A binder to this site on a cyanobacterial DUF1830 domain-containing protein faces two chemical tasks at once. It must cover hydrophobic side chains exposed on the target's strands, and it must accommodate the arginines and glutamates beside them, which are costly to bury without polar partners.

The target sequence is: MNSLSSQASPKNLCCYVNSTRHIQIARIIDVPNWYFERVVFPGERLMFEAPLEAHLEIHTGSMASAILMDTIPCERLRVRSSVSAASL

The starting binder is a nanobody: QWQLVESGGGLVQAGGSLRLSCTASGFTISDYITAWYRQTAGNEREWVAFIYPDGYINYAKSVKGRFTISRDNAKNTVYLQMNSLKPEDTAVYYCATYLVRGGYIASEHWGQGTPVTVSS

Computed backbone of the complex, before any changes:
């Protein structure tokens, strides 16, 4: 991966919590030239940076039956500086 | 043939330390997400810590600051250094590896477990 030293797409700090008892796969695939994919364990708070226009897909982690469970605009996951970031 | 083997468990007094090892054979451990889980009697397995191929690490709240996950690629081994152990850390500890592909877990391997007992 090349290090970018200049103008990149604006990114915002985002937070997603897997409030289920199951492993989830969180991925972003709708931003040109940028890809994000993480396992989110039950109860895990996932902190990440993403452009506002991106959508976070939430999948079940099953090999046999992976299902897209949700698609969430990253704008809705944005951390406001005075509240959520302090709980990391 | 693909194997994960945990070792390093045992009996230790509260406040003590143990280092668990998870050694892979038949595959390169650094290509996988490696997670440590633990299971107490009568409960479901719970994740404790994990490390990604790119070095991203996270911990469960209950162990953050006391446990450290690390990887030695030359030994094909992931470690869990457990410090300031408490009786509630008593469990069977398992390592597991995951390969993620396009929104799902494409490969999953588990070790047999190594028991840890923390006496008060």
């Amino acid at each position: 991966m090349n290090s970018l030293s200049s103008q990149a797409s604006p990114k915002n700090l985002c937070c997603y919590v897997n409030s289920t008892r199951h492993i989830q796969i969180a991925r972003i695939i709708d931003v040109p030239n940028w890809y994000f994919e993480r396992v989110v364990f039950p109860g895990e708070r996932l902190m990440f940076e993403a452009p506002l226009e991106a959508h976070l897909e939430i999948h079940t982690g099953s090999m046999a039956s992976a299902i897209l469970m949700d698609t969430i605009p990253c704008e809705r996951l944005r951390v406001r500086s005075s509240v959520s970031a302090a709980s990391l | 043939q693909w194997q994960l083997v945990e070792s390093g468990g045992g009996l230790v007094q509260a406040g003590g330390s143990l280092r668990l090892s998870c050694t892979a054979s038949g595959f390169t451990i650094s290509d996988y997400i490696t997670a440590w889980y633990r299971q107490t009697a009568g409960n479901e397995r719970e994740w404790v810590a994990f490390i990604y191929p790119d070095g991203y690490i996270n911990y469960a709240k209950s162990v953050k600051g006391r446990f450290t996950i690390s990887r030695d690629n030359a030994k094909n081994t992931v470690y869990l250094q457990m410090n300031s152990l408490k009786p509630e850390d008593t469990a069977v500890y398992y390592c597991a590896t995951y390969l993620v592909r396009g929104g799902y877990i494409a490969s999953e391997h588990w070790g047999q477990g190594t028991p840890v007992t923390v006496s008060s």

All structures and binding outcomes here are computed predictions, with no experiment behind them. Residues are numbered sequentially along each chain, not by an antibody scheme.

In the starting model, binder residues A35, Y37, W47 and F50 surround target F41. In CDR2, Y52, D54 and Y56 meet target R38, while CDR3 reaches across target I23 and I25. This design is the current lead until a variant improves on it, and every substitution is in the binder.

Computationally, the binder carrying G102E and S107Y in CDR3 binds comparably to the current lead. Position 102 trades a backbone hydrogen bond to target R27 for one to target E37, and Y107 loses the serine's faint contact with target M63. The exchange appears roughly even, and neither substitution is kept.

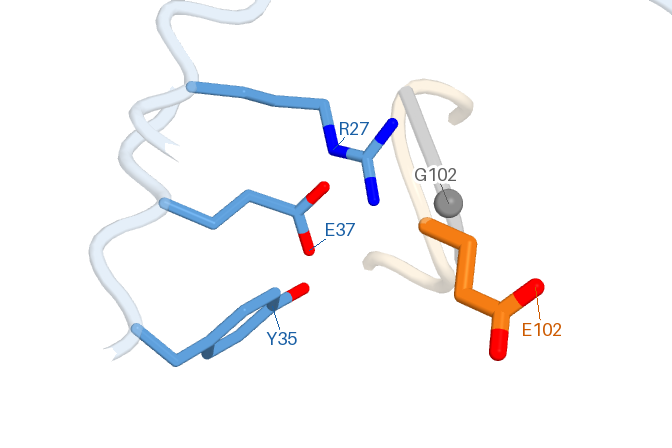
G102E near target R27, Y35 and E37, with the old side chain gray, the new orange and target residues blue. The close-ups each come from a single predicted structure, whose polar contacts are dashed; the text counts only contacts that most of the models share.

The A35K and N58Q variant's affinity is estimated to be lower than the lead's, and it cannot be placed reliably on the target. A35 in CDR1 normally rests against target F41, and N58 in CDR2 hydrogen-bonds to target E44. A long, charged lysine probably fits poorly against the ring, although the longer amide may also contribute.

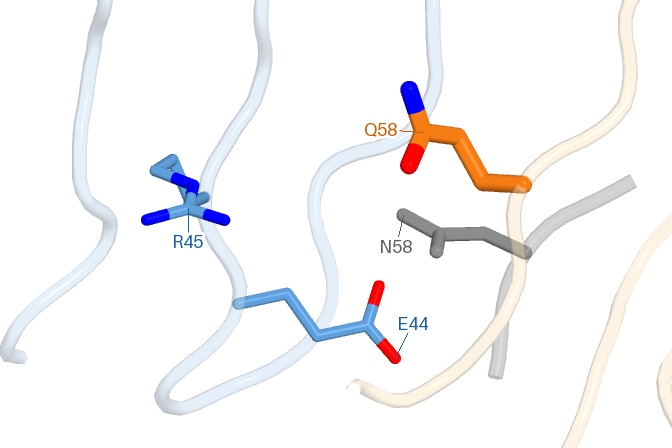
N58Q near target E44 and R45.

If G103S and S107K are introduced, binding is expected to stay about the same. S103 gives up a backbone hydrogen bond to target E37 and contacts target H59, while K107 still only grazes target M63. Binder V100 and G102 lose their contacts with target I25 and R27, so the new packing may merely offset losses. The lead stands.

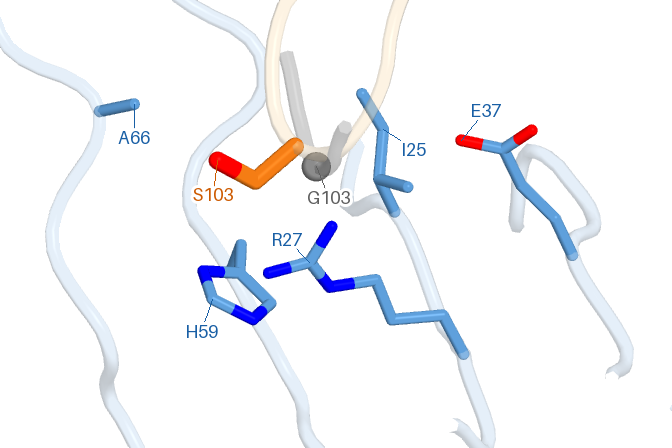
G103S among target I25, R27, E37, H59 and A66.

With G102N and Y104P, the predicted grip loosens, and no dependable bound arrangement emerges. In the lead, the G102 backbone bonds to target R27 and Y104 lies against target A66. Removing a glycine and adding a proline both restrict the backbone, which may distort CDR3.

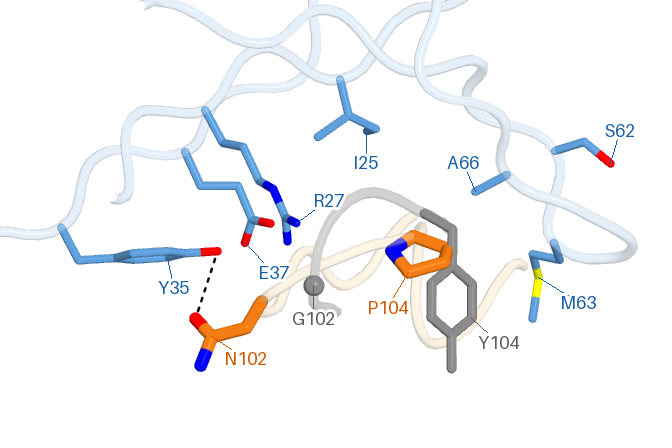
G102N and Y104P near target R27, E37, M63 and A66.

Compared with the current lead, the binder carrying Y104S and I105L shows essentially no change in modelled affinity. The small serine only skims target A66, where tyrosine had packed. Position 105 shifts from target I23 to I25, G61 and M63, perhaps compensating. Neither change is retained.

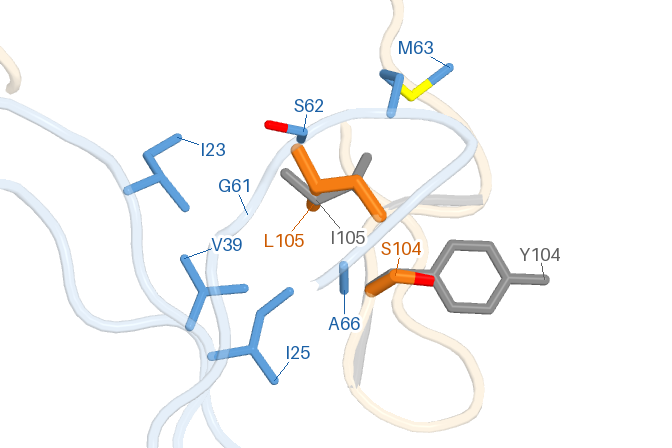
Y104S and I105L near target I23, I25, G61, M63 and A66.

Computationally, the Y56F and G103R variant binds less favorably than the lead, with its position uncertain. Phenylalanine keeps the ring that lay against target R38 but lacks the hydroxyl. Arginine replaces a glycine whose backbone bonded to target E37, and may be too bulky there.

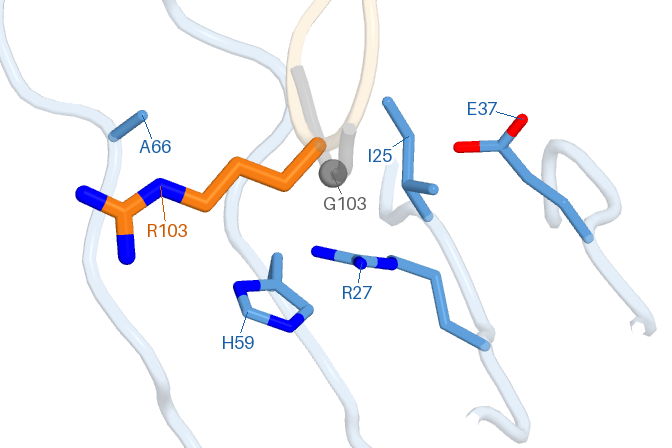
G103R among target I25, R27, E37 and H59.

The V100K and Y104M variant's affinity is estimated to be lower than the lead's. V100 had contacted target I25 and E37, and Y104 target A66, but the new contacts cannot be modelled with confidence. Lysine could in principle pair with the glutamate, yet placing its charge against isoleucine plausibly costs more.

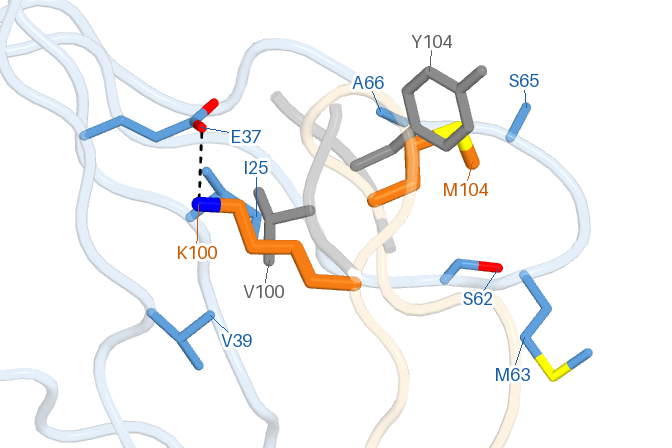
V100K and Y104M near target I25, E37, V39 and A66.

If L99G and E108F are introduced into CDR3, binding is predicted to weaken, and no convincing complex forms. Neither original residue touches the target steadily, so contacts do not explain the result. These positions may help shape the loop.

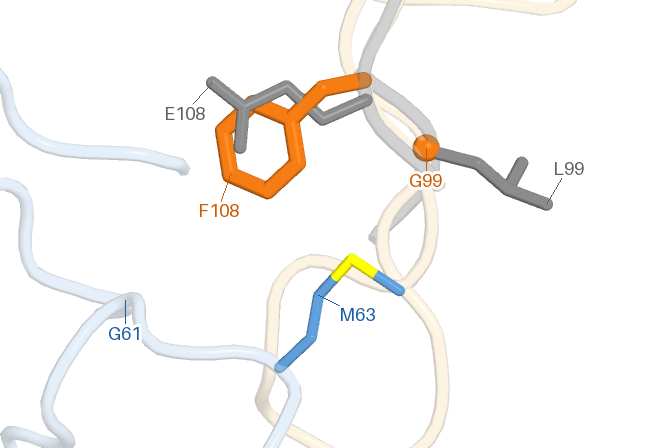
L99G and E108F with target G61 and M63.

With Y98D and A106I, the modelled grip loosens and the binding geometry becomes uncertain. Y98 had covered target I23, while A106 only brushed target M63. A short carboxylate is probably a poor partner for isoleucine, though added bulk at 106 could matter too.

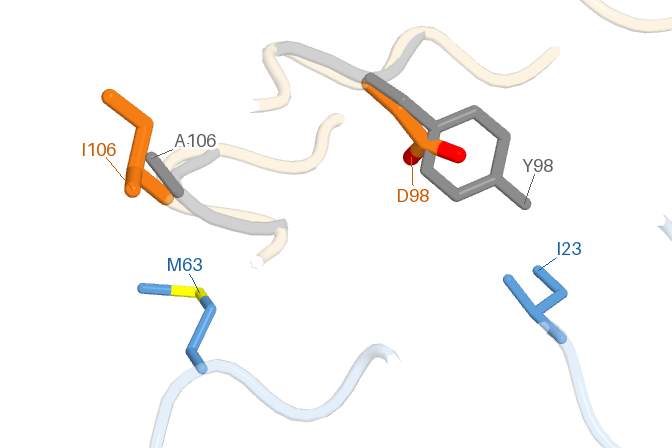
Y98D and A106I laid onto the earlier design's pose, with target I23 and M63.

Relative to the current lead, the binder carrying I105T and S107E shows about the same predicted affinity. Threonine exchanges packing against target I23 for a hydrogen bond to the backbone of target G61, and E107 finds no steady partner. Binder D54 and N58 also lose their bonds to target R38 and E44, suggesting that neither bond is indispensable. The lead is unchanged.

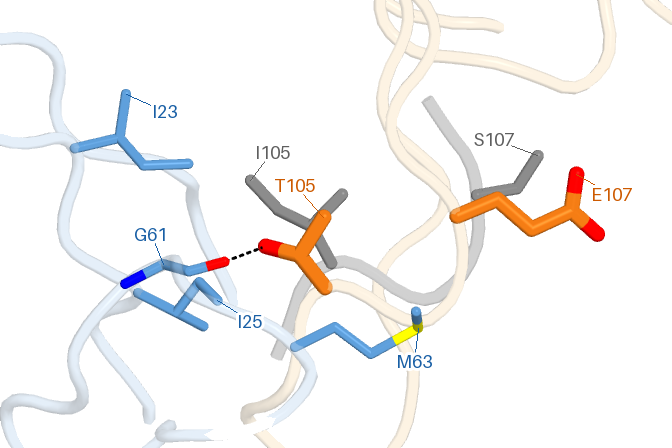
I105T and S107E near target I23, I25, G61 and M63.

The Y52W and Y98F variant's computed affinity decreases, leaving no trustworthy model of its contacts. Y52 had packed against target R38 and hydrogen-bonded to the backbone of target V39, while Y98 covered target I23. Both positions remain aromatic, so the lost hydroxyls or tryptophan's size may be responsible.

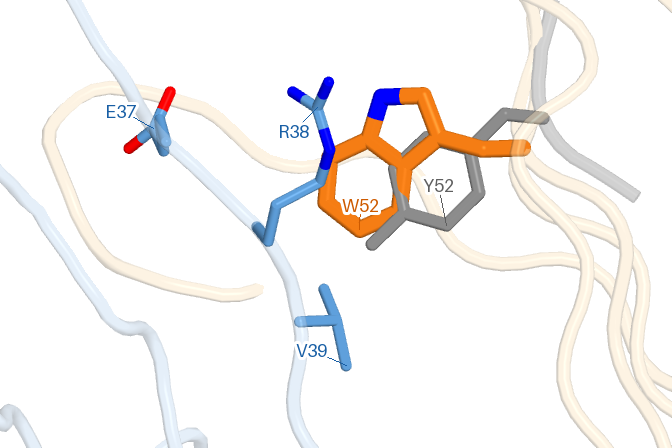
Y52W beside target E37, R38 and V39.

Computationally, the binder carrying Y52R and Y98L binds comparably to the lead. R52 still lies against target R38, now bringing like charges together. The D54 salt bridge disappears, as does the W47 hydrogen bond to the backbone of target P42. New hydrophobic contacts may compensate: L98 and I33 reach target F41, and V100 reaches target V39. The pair is not adopted.

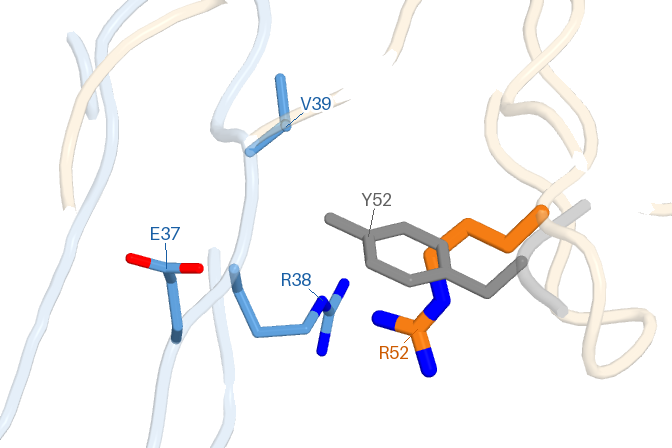
Y52R beside target E37, R38 and V39.

The Y52E and G102W variant's affinity is estimated to be far higher than the lead's. Like tyrosine, E52 contacts target R38 and hydrogen-bonds to the backbone of target V39, but it adds a salt bridge to the arginine and packing against the valine. W102 loses the backbone bond to target R27 and only brushes the surface, while V100 leaves target E37. Charge complementarity at 52 is a plausible explanation, although the two substitutions are not tested separately. Both enter the new lead.

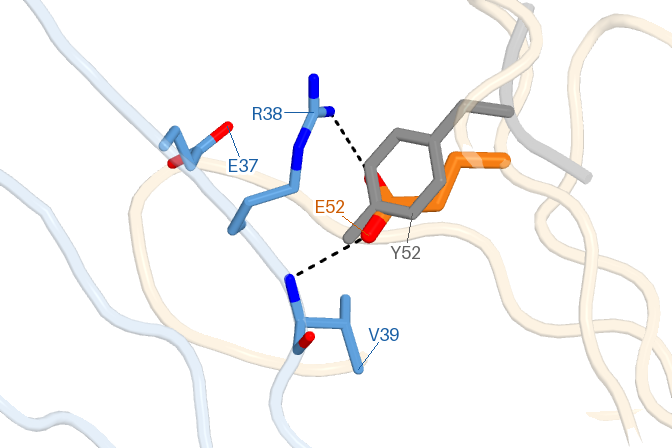
Y52E beside target E37, R38 and V39.

If I33L and V100I are added, binding is predicted to improve. L33 in CDR1 keeps its contact with target V39 and reaches target F41. I100, one carbon larger than valine, spans target I25 and V39, and W102 now settles against target R27. These conservative changes seem to cover the hydrophobic patch more fully, and this variant becomes the current lead.

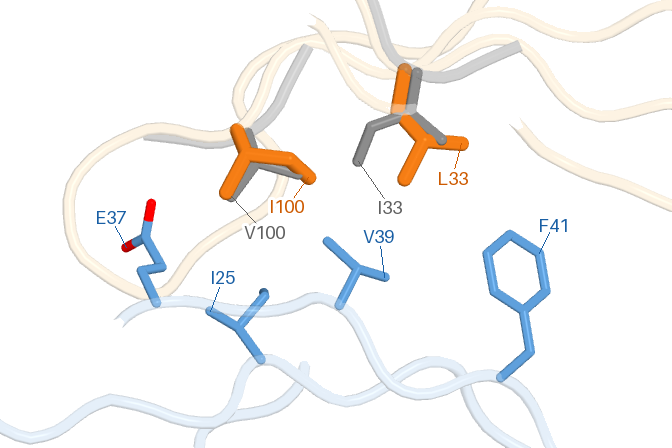
I33L and V100I with target I25, E37, V39 and F41.

With E52L and Y56F, the predicted grip loosens sharply, and the binder has no well-defined placement. Leucine's side chain can supply neither the salt bridge to target R38 nor a hydrogen bond to the backbone of target V39. That loss probably matters, but Y56, which also flanks the arginine, loses its hydroxyl at the same time.

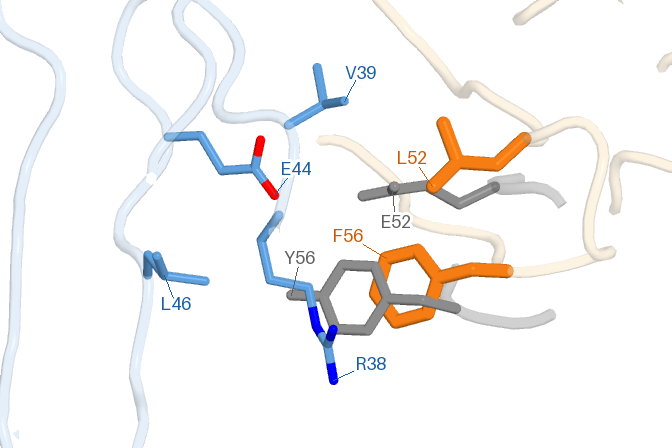
E52L and Y56F near target R38, V39, E44 and L46.

Compared with the current lead, the binder carrying Y56G and G103S shows a large loss of modelled affinity. Glycine removes the ring beside target R38, and E52 loses both its hydrogen bond and its packing with target V39. S103 contacts target H59, which glycine only grazed. Because G103S was tolerated earlier, albeit in another background, the missing tyrosine is the likelier cause.

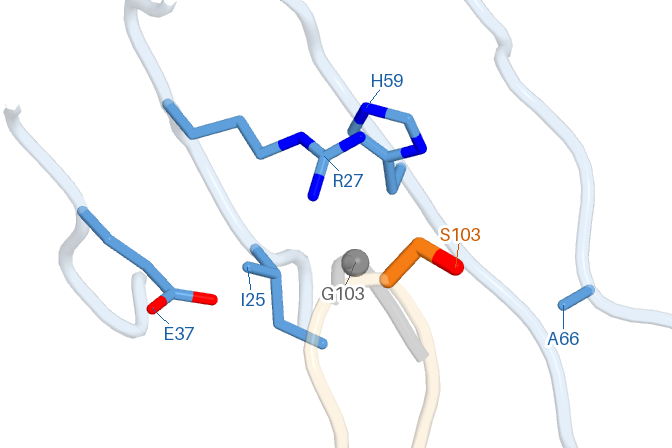
G103S among target I25, R27, E37, H59 and A66.

The L33R and F50L variant's computed affinity decreases greatly. R33 keeps target V39 but loses F41, while L50 keeps target F41 but loses E44. Binder E52 loses its salt bridge and valine packing, and W47 its backbone partner, target P42. Although I105 gains contact with target G61, added charge and a lost ring appear to unsettle the center of the interface.

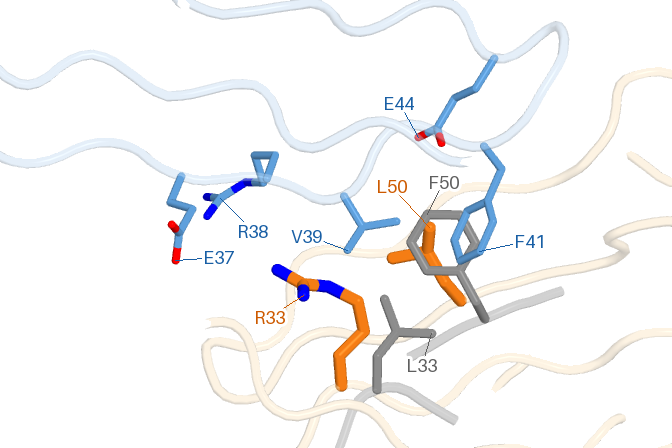
L33R and F50L near target R38, V39, F41 and E44.

Computationally, the binder carrying Y98F and I100Y binds far less favorably than the lead. F98 no longer holds target I23. Y100 retains target I25 and V39 and adds E37, yet binder E52 loses its hydrogen bond and packing with that valine. The larger ring may displace a more valuable interaction, though the change at 98 could share the cost.

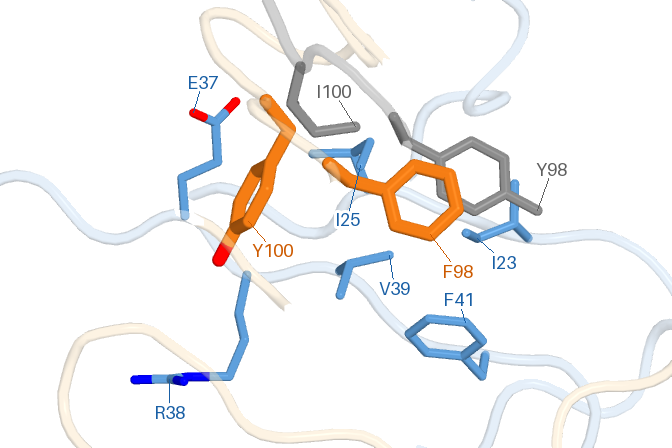
Y98F and I100Y near target I23, I25, E37 and V39.

The best design overall carries I33L, Y52E, V100I and G102W. It is predicted to bind far better than the start, with moderate confidence in its modelled interface.

Its sequence is: QWQLVESGGGLVQAGGSLRLSCTASGFTISDYLTAWYRQTAGNEREWVAFIEPDGYINYAKSVKGRFTISRDNAKNTVYLQMNSLKPEDTAVYYCATYLIRWGYIASEHWGQGTPVTVSS

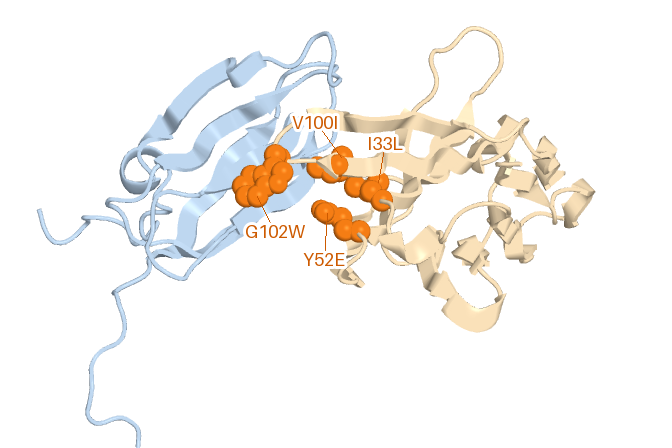
The final complex, with the target pale blue, the binder pale orange and side chains that differ from the start as orange spheres.

The predictions favor a closely fitted hydrophobic center. Medium-sized aliphatic residues at binder positions 33 and 100 cover target I25, V39 and F41, while the small A35 and aromatic Y37, W47 and F50 enclose the phenylalanine. Beside this patch, they favor meeting target R38 with acidic residues at 52 and 54 and a tyrosine at 56, with E52 also bonding to the backbone of target V39. In CDR3, Y98 and I105 cover target I23 and W102 rests against target R27, although 105 and the peripheral 107 accept varied side chains.

Since substitutions come in pairs, individual cautions remain inferences. The predictions argue against positive charge at 33, 35 or 100, a large ring at 100, loss of the tyrosine at 56, and changes likely to reshape CDR3, even at positions with no steady target contact.